Mutating a Minibinder Against 5-Formyltetrahydrofolate Cyclo-Ligase

The target was 5-formyltetrahydrofolate cyclo-ligase from Betaproteobacteria.

Target sequence: MVEPNEDNTAWRRVLRREMVARRGALSDAEHAGLSARIVEQLLAALPTPRVFAFCWPIKHEPDVRAVVESWAMRGAQAALPVVMAEDTPLAFRLWTPEMVLEMDRYGIPTPTAGDLVVPDMILLPLNGFDAAGYRLGYGGGYFDRTLAALSPRPLAVGVGFEVNRLASIRPEVHDQRLDWIVTEAGAVRLAA

Starting binder sequence: MLTKEQKKELIKMLKKLDPFDYKEFQKLYKKAKEFGASPSLLKKIREIFVSDEDPVEEVINDLE

The predicted pose of the binder on its target:
């Protein structure tokens, strides 16, 4: 049994920095190529969602935005996360490429228009991940709270590069498992 | 315009900042906005969290 401890926060902090640096070492061409392979894996392996949420890529995260057009051709709608308040579940707002993003009160780009929606799938960028389906995010616990709060629970799909794979992210009691891990090497559905 | 004391507080926060921790970024951004930081400074602070580059030292230098 893995129990949370206070040293885990410090360890994860150092690990995040290391993991982001690893993918930052990819050349632009490598990053683009691996991102395109992740998009191929998503399109080939995942069911087409009705409404999917994604994150605007930051800090050399995989750029999977190409999936938006392809899933839109199959009738899917895209959404971006909206922070409603500190330490609360995220909301999601429909997004199209024509929409203008503005900084919200927390400094995060968000659509200025679009309906609030509940996604059936969330694409989660992975700073690090393990084979058990746990991810290293940016802290704050927003996605864990969101996955715990939404009913029906959206399909949690981690997207990441193989260079960020770890033996264990030392999961804590409230960490939510991913349903899928998708990398440039393949897509794996995780057992419940 | 930021006061000398406000600049010192922001620099202290920046020196302790984990730019990969969203809650620490939220606190910094919110504090800077409460102090009345210019739109240009707020944009630079945001770049610490979202940029592929880490401009923490640049922001500190701008405040000093």
């Amino acid at each position: 049994m893995v129990e949370p401890n206070e040293d885990n926060t410090a360890w994860r902090r150092v690990l995040r920095r290391e993991m982001v640096a690893r993918r930052g070492a990819l050349s632009d061409a490598e990053h683009a190529g691996l991102s395109a392979r992740i998009v191929e894996q998503l399109l080939a392996a995942l069911p087409t969602p009705r409404v999917f949420a994604f994150c605007w890529p930051i800090k050399h995260e995989p750029d999977v935005r190409a999936v938006v057009e392809s899933w839109a051709m199959r009738g899917a709608q895209a959404a971006l996360p909206v922070v409603m308040a500190e330490d609360t579940p995220l909301a999601f707002r429909l997004w199209t490429p024509e929409m203008v993003l503005e900084m919200d009160r927390y400094g995060i780009p968000t659509p200025t228009a679009g309906d609030l929606v509940v996604p059936d799938m969330i694409l989660l960028p992975l700073n690090g991940f393990d084979a058990a389906g746990y991810r290293l995010g940016y802290g704050g616990g927003y996605f864990d709270r969101t996955l715990a709060a939404l009913s029906p629970r959206p399909l949690a799909v981690g997207v990441g590069f193989e260079v960020n794979r770890l033996a264990s992210i030392r999961p804590e009691v409230h960490d939510q498992r991913l349903d899928w891990i998708v990398t440039e090497a393949g897509a794996v559905r995780l057992a419940a | 315009m930021l006061t000398k004391e406000q600049k010192k507080e922001l620099i202290k926060m920046l020196k302790k900042l984990d730019p990969f921790d969203y809650k620490e970024f939220q606190k910094l951004y919110k504090k800077a906005k409460e102090f009345g930081a210019s739109p240009s400074l707020l944009k630079k602070i945001r770049e610490i969290f979202v940029s592929d580059e880490d401009p923490v030292e640049e922001v500190i230098n701008d405040l000093e």

All structures and binding effects described here were inferred by computation, not observed in experiments.

The first mutant was Y29E+K30R+D52N. In the starting binder, Tyr29 lay against target Arg105, Tyr106 and Gly107, Lys30 grazed target Glu86, and Asp52 hydrogen-bonded to the backbone of target Lys59 and His60. Against the parent sequence, meaning the best design so far, predicted binding was about equivalent. Glu29 formed a salt bridge with target Arg105, Arg30 formed one with target Glu86, and Asn52 kept the hydrogen bonds. The new charge pairs may have merely offset the lost aromatic packing, and the mutations were not kept.

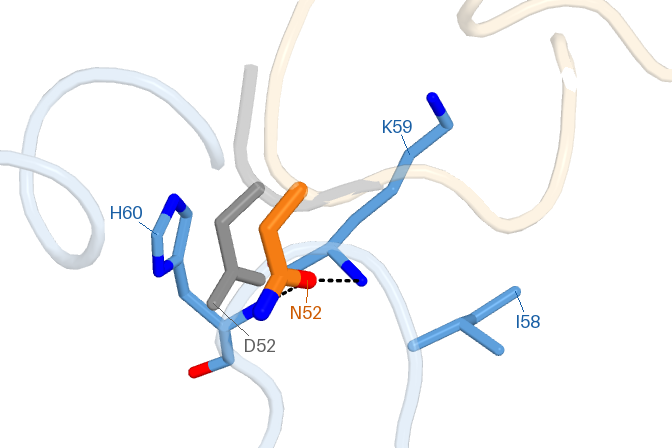
D52N is shown with the old side chain in gray, the new one in orange, and target Ile58, Lys59 and His60 in blue. The close-ups each come from a single predicted structure, whose polar contacts are dashed; a bond that most other predictions lack is treated as absent in the text.

In L17F+P19L+F49A, binder Leu17 had made no steady contact, and Pro19 had only brushed target Arg17 and Lys59. Phe49, in the binder's third helix, had nestled against target Ile58, Ile108 and Tyr138. The mutant's predicted binding underperformed that of the parent sequence, and it was dropped. It could not be placed reliably on the target. Removing a large ring from a hydrophobic patch was a plausible cause, though the loop mutations may have contributed.

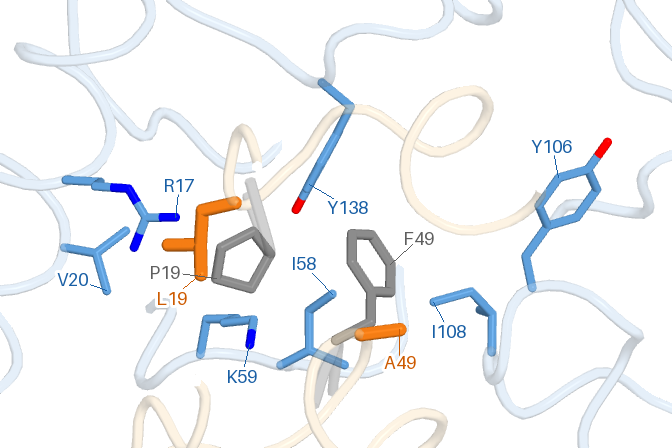
F49A and P19L are shown with target Arg17, Ile58, Lys59, Ile108 and Tyr138.

S51Q changed a binder loop residue whose backbone hydrogen-bonded to target Lys59. This mutant was essentially no different from the parent sequence in computed binding. Gln51 made the same bond, as might be expected for a contact that does not use the side chain. Ser51 stayed.

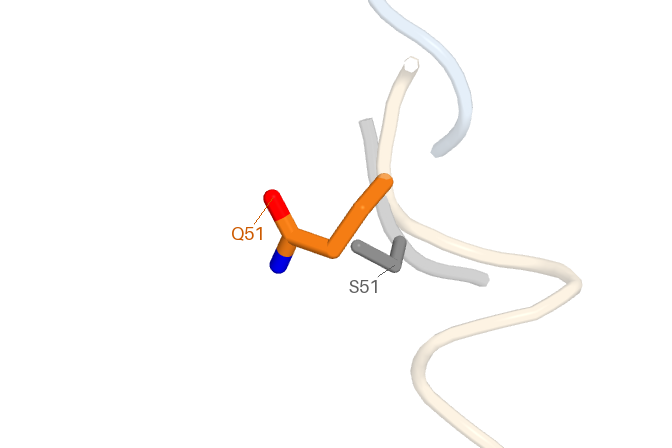
S51Q is shown with no target residue near enough to draw.

D21H+K23Y+Q26I altered the binder's second helix and the loop before it. Asp21 had skimmed target Arg13, Arg16 and Tyr138, Lys23 had formed a salt bridge with target Asp87, and Gln26 had touched target Tyr106 and hydrogen-bonded to target Tyr142. The main finding was that the combination weakened the predicted interaction, so it was discarded. No dependable model of the complex emerged. Losing the salt bridge may have mattered, but the mutations were not tested separately.

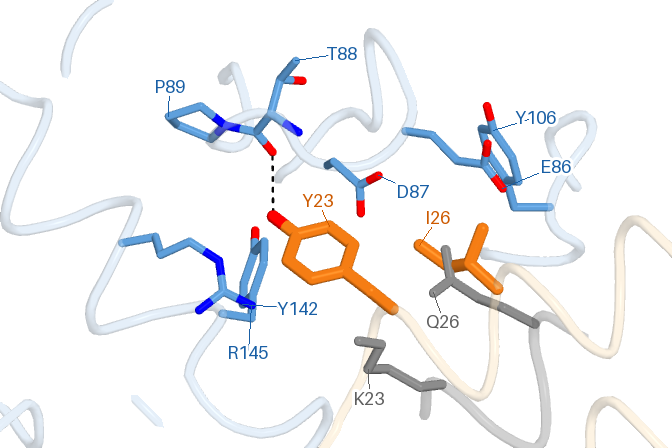
K23Y and Q26I are shown with target Glu86, Asp87, Tyr106 and Tyr142.

F20E+Q26R+P55A replaced binder Phe20, which rested against target Arg16, Arg17, Val20 and Lys59, along with Gln26, beside target Tyr106 and Tyr142, and Pro55, which had no lasting contact. Relative to the parent sequence, predicted binding was weaker, and the mutant was set aside. Its position on the target was uncertain. Glutamate might seem suited to such basic neighbors, but arginine and lysine also have long nonpolar stems, which a ring probably covers better.

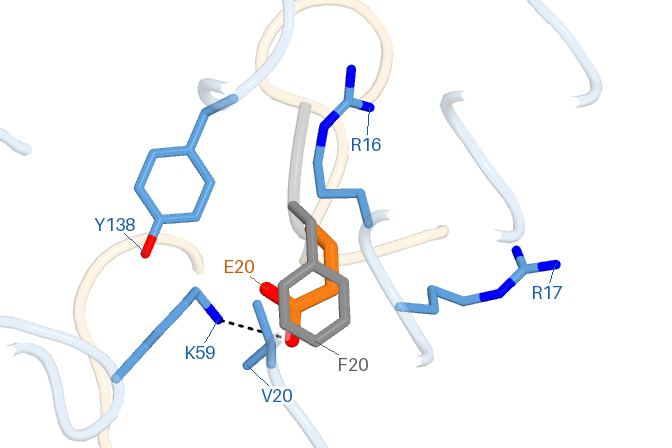
F20E is shown with target Arg16, Arg17, Val20 and Lys59.

D21S+Y22G+F49I changed the binder's lightly engaged Asp21 and two aromatic residues. Tyr22 had contacted target Ile108, Tyr138 and Tyr142, while Phe49 had met target Ile58, Ile108 and Tyr138. In modelled binding, this mutant fell short of the parent sequence and was not kept. Its contacts could not be assigned with confidence. Both rings were gone from one hydrophobic patch, and glycine tends to loosen a helix, so either effect could have contributed.

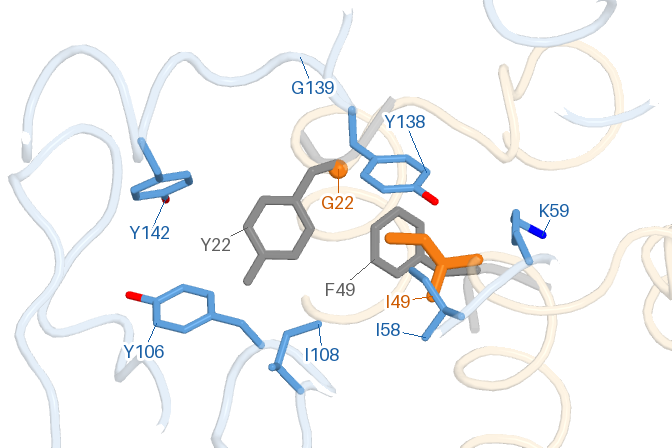
F49I and Y22G are overlaid on the parent's pose, with target Ile58, Ile108, Tyr138 and Tyr142.

R46V shortened a residue in the binder's third helix that leaned on target Met103 and Gly107. The mutant was predicted to bind about as well as the parent sequence. Val46 touched the same residues, suggesting that the arginine's charge added little here. The mutation was not adopted.

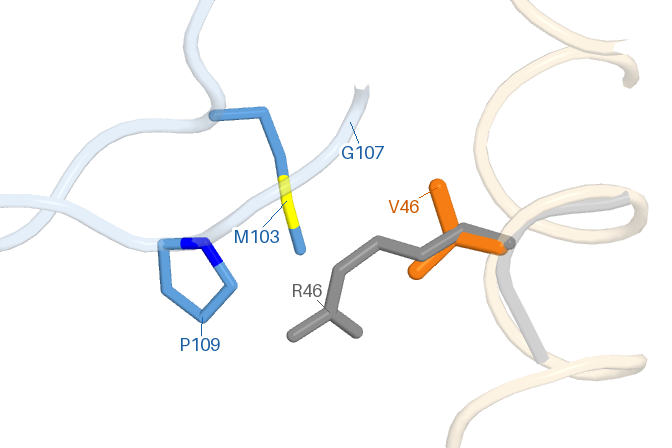
R46V is shown with target Met103, Gly107 and Pro109.

R46Y put an aromatic ring in place of the same arginine, next to target Met103 and Gly107. The point to note was that it strengthened the predicted interaction, and this mutant became the parent sequence. Tyr46 kept those contacts and also reached target Pro109, while binder Lys33 engaged target Met103 and Arg105. Aromatic rings sit well against proline, and this added packing, which neither arginine nor valine supplied, probably explained the gain.

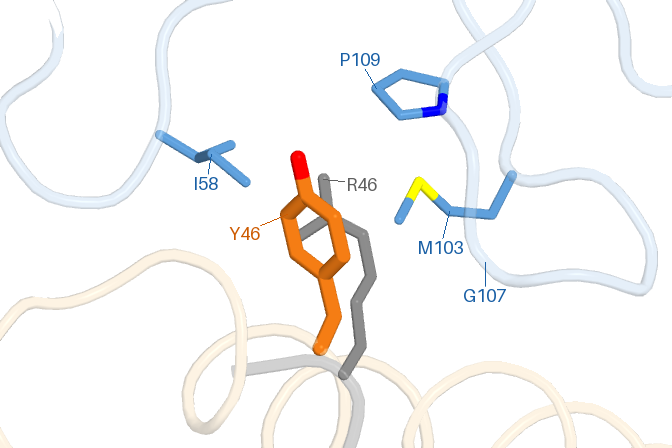
R46Y is shown with target Ile58, Met103, Gly107 and Pro109.

In Y22M+Q26I+D52P, binder Tyr22 had lain among target Ile108, Tyr138 and Tyr142, Gln26 had hydrogen-bonded to target Tyr142, and Asp52 had hydrogen-bonded to target His60. Compared with the parent sequence, computed binding was stronger, and all three mutations were carried forward. Met22 preserved a backbone hydrogen bond to target Tyr138 and still touched both tyrosines. Ile26 fitted against target Val83, Tyr106 and Tyr142, and Pro52 against target Lys59 and His60. Nonpolar packing and a stiffer loop may have outweighed the lost hydrogen bonds, though no single mutation could be credited. Q26I had also appeared in a discarded mutant, a reminder that a group's outcome need not apply to each member.

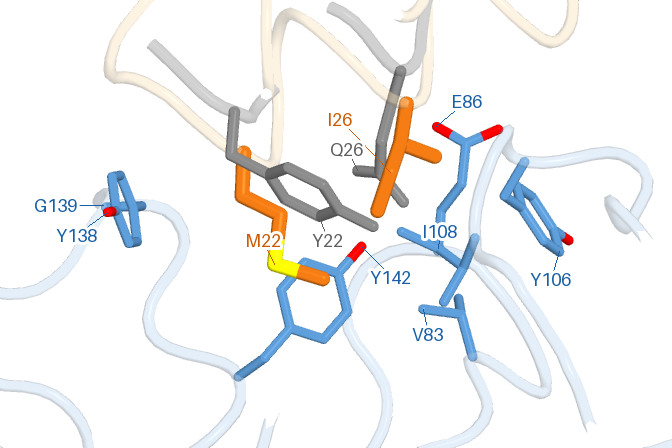
Y22M and Q26I are shown with target Val83, Tyr106, Tyr138 and Tyr142.

Y29F removed the hydroxyl from binder Tyr29, which lay across target Met103, Arg105, Tyr106 and Gly107. The mutant's predicted binding paralleled that of the parent sequence. Phe29 made the same contacts, implying that the ring did the work. The parent sequence was unchanged.

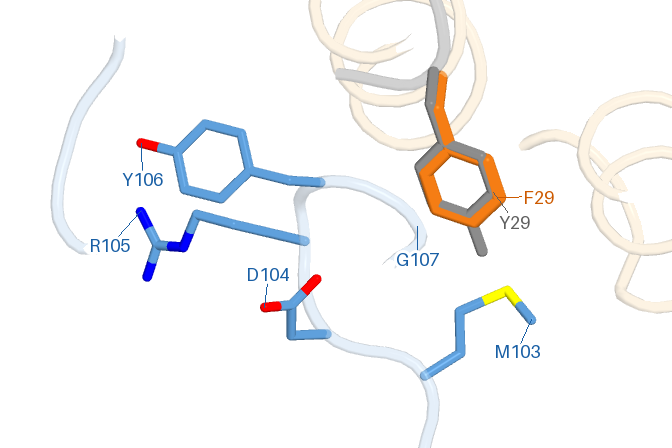
Y29F is shown with target Met103, Arg105, Tyr106 and Gly107.

F49Y added a hydroxyl to binder Phe49, which now touched target Ile58 and Tyr138. This mutant was much the same as the parent sequence in modelled binding and was not retained. Tyr49 lost contact with target Tyr138 but kept its packing against target Ile58 and its backbone hydrogen bond to target Lys59. A ring of similar size apparently served about equally well.

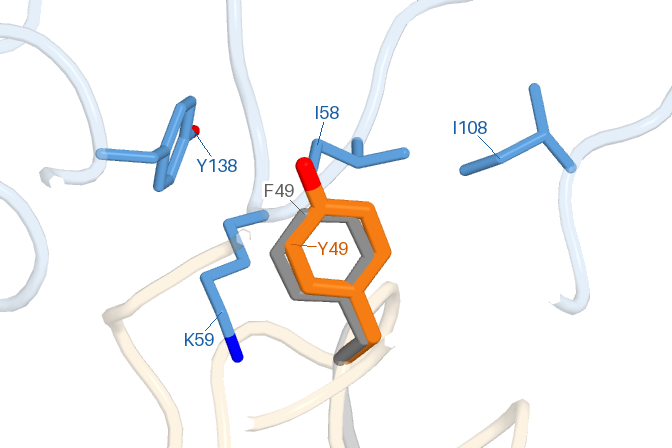
F49Y is shown with target Ile58, Lys59, Ile108 and Tyr138.

F20Y+F25Y+Y29F redistributed hydroxyls among the binder's rings. Phe20 had covered target Arg16, Arg17, Val20 and Lys59, Phe25 had rested on target Gly107, and Tyr29 had spanned target Met103 and Arg105 through Gly107. The key result was that the set strengthened the predicted interaction, and it entered the parent sequence. Tyr20 and Phe29 kept their predecessors' contacts, while Tyr25 added a hydrogen bond to the backbone of target Gly107. Glycine leaves its backbone accessible to a hydroxyl, so this bond was a plausible reason, although F25Y was not tested alone.

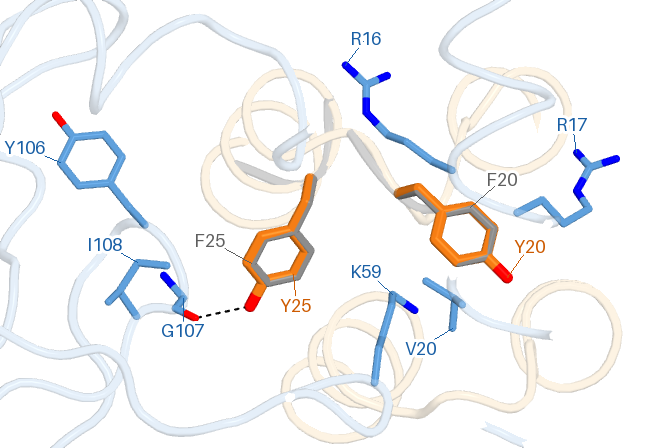
F20Y and F25Y are shown with target Arg16, Arg17, Val20, Lys59 and Gly107.

In S40E+Y46Q+P52V, binder Ser40 had lacked a steady contact, Tyr46 had pressed against target Met103 and Pro109, and Pro52 had adjoined target Lys59 and His60. Set against the parent sequence, predicted binding was weaker, and the mutant was rejected. Glu40 stayed unengaged and Val52 kept the proline's contacts, but Gln46 no longer reached target Pro109. That loss fitted the earlier mutants at position 46, though a more flexible loop could also have played a part.

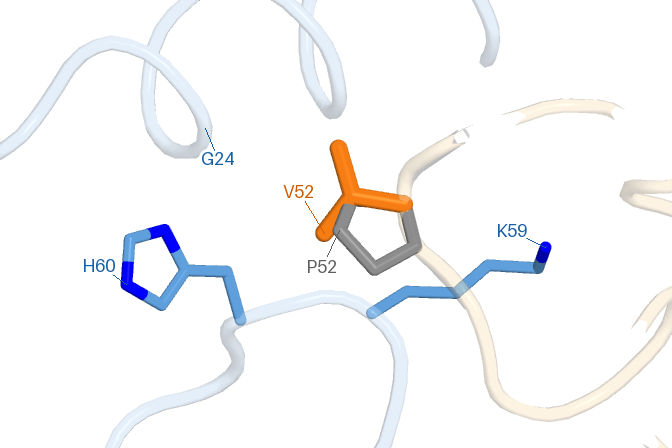
P52V is shown with target Gly24, Lys59 and His60.

F49W enlarged binder Phe49, whose ring by this stage met only target Ile58. The mutant's computed binding outperformed that of the parent sequence, and the mutation was kept. Trp49 spanned target Ile58 and Tyr138 and preserved the backbone bond to target Lys59, while binder Asp54 gained a salt bridge with target Arg17. Since F49Y had lost the Tyr138 contact without evident cost, the benefit may have come from the larger ring filling the site more fully, or from the new salt bridge.

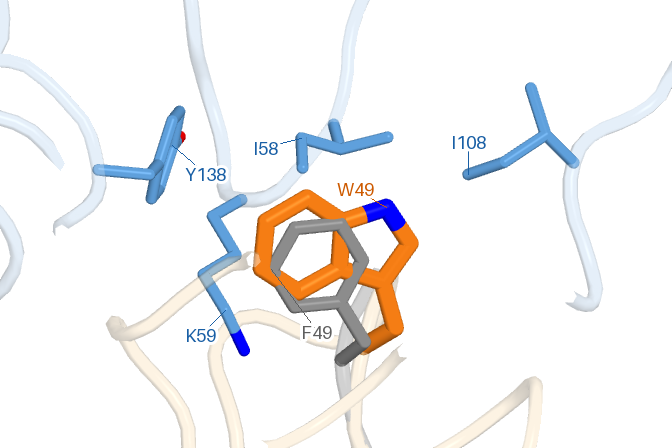
F49W is shown with target Ile58, Lys59, Ile108 and Tyr138.

K23E+I26K+F29D changed the charges along the binder's second helix. Lys23 had paired with target Asp87, Ile26 had sat against target Tyr106 and Tyr142, and Phe29 had covered target Met103 and Arg105 through Gly107. The mutant was predicted to be a far weaker binder than the parent sequence and was discarded. Glu23 placed a negative charge near target Asp87, Lys26 touched target Tyr106 and hydrogen-bonded to target Tyr142, and Asp29 scarcely reached the surface. Binder Lys30 and Asp54 also lost their salt bridges. Repulsion and lost nonpolar packing probably acted together.

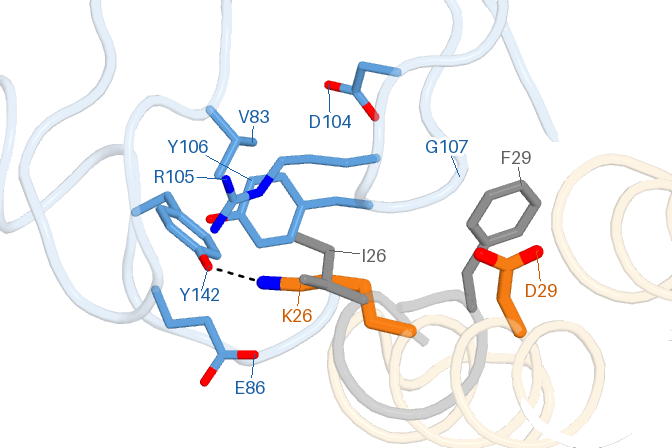
I26K and F29D are shown with target Arg105, Tyr106, Gly107 and Tyr142.

In E24W+F29M+S51W, binder Glu24 had formed a salt bridge with target Arg13, Phe29 had lain over the target surface around Arg105, and the Ser51 backbone had bonded to target Lys59. What mattered was that these mutations weakened the modelled interaction, so none was kept. Trp24 found no stable partner, Met29 lost touch with target Arg105, and Trp51 leaned on target His60 without the backbone bond. The added bulk apparently did not repay those losses.

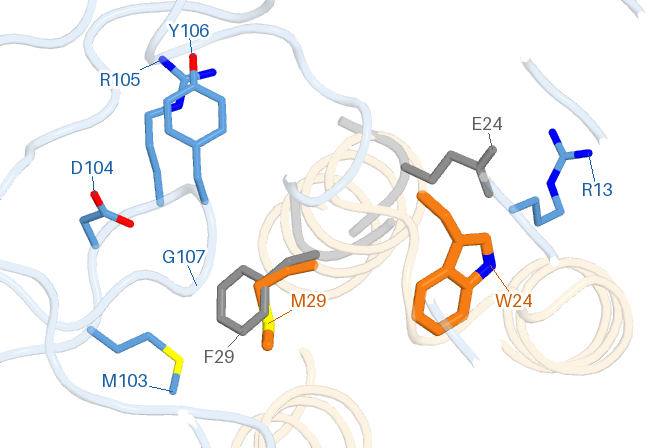
F29M and E24W are shown with target Arg13, Met103, Arg105 and Tyr106.

The best design overall was therefore the one produced by F49W. It carried F20Y+Y22M+F25Y+Q26I+Y29F+R46Y+F49W+D52P and was predicted to bind far more strongly than the starting binder.

Final binder sequence: MLTKEQKKELIKMLKKLDPYDMKEYIKLFKKAKEFGASPSLLKKIYEIWVSPEDPVEEVINDLE

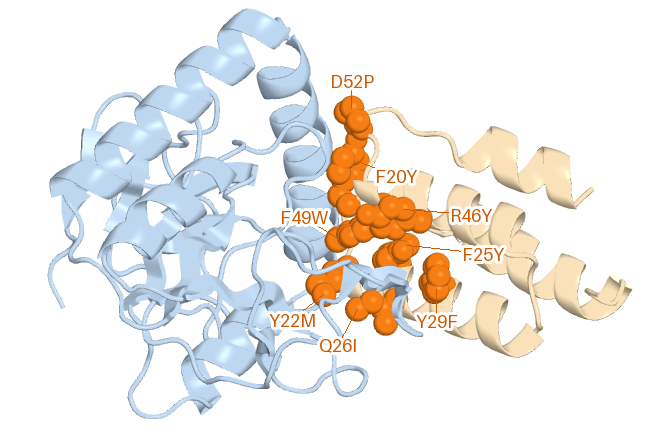
The final complex is shown with the target in pale blue, the binder in pale orange, and side chains that differ from the start as orange spheres.

For this target, the predictions favored broad aromatic and nonpolar packing flanked by complementary charges. The clearest evidence came from single mutations in the binder's third helix: tyrosine at 46, against target Met103 and Pro109, and tryptophan at 49, against target Ile58 and Tyr138. Grouped mutations supported, less directly, a ring at binder position 20 near target Val20, methionine at 22 and isoleucine at 26 against target Tyr142, tyrosine at 25 bonding to target Gly107, and proline at 52. Phenylalanine and tyrosine both suited position 29.

The predictions also favored keeping binder Lys23 opposite target Asp87, binder Glu24 opposite target Arg13, and the backbone of binder residues 48 to 51 bonded to target Lys59. They disfavored combinations that replaced interface rings with small or polar side chains or broke these salt bridges, above all the one that reversed the charge at position 23 while putting charges on the nonpolar face of the second helix.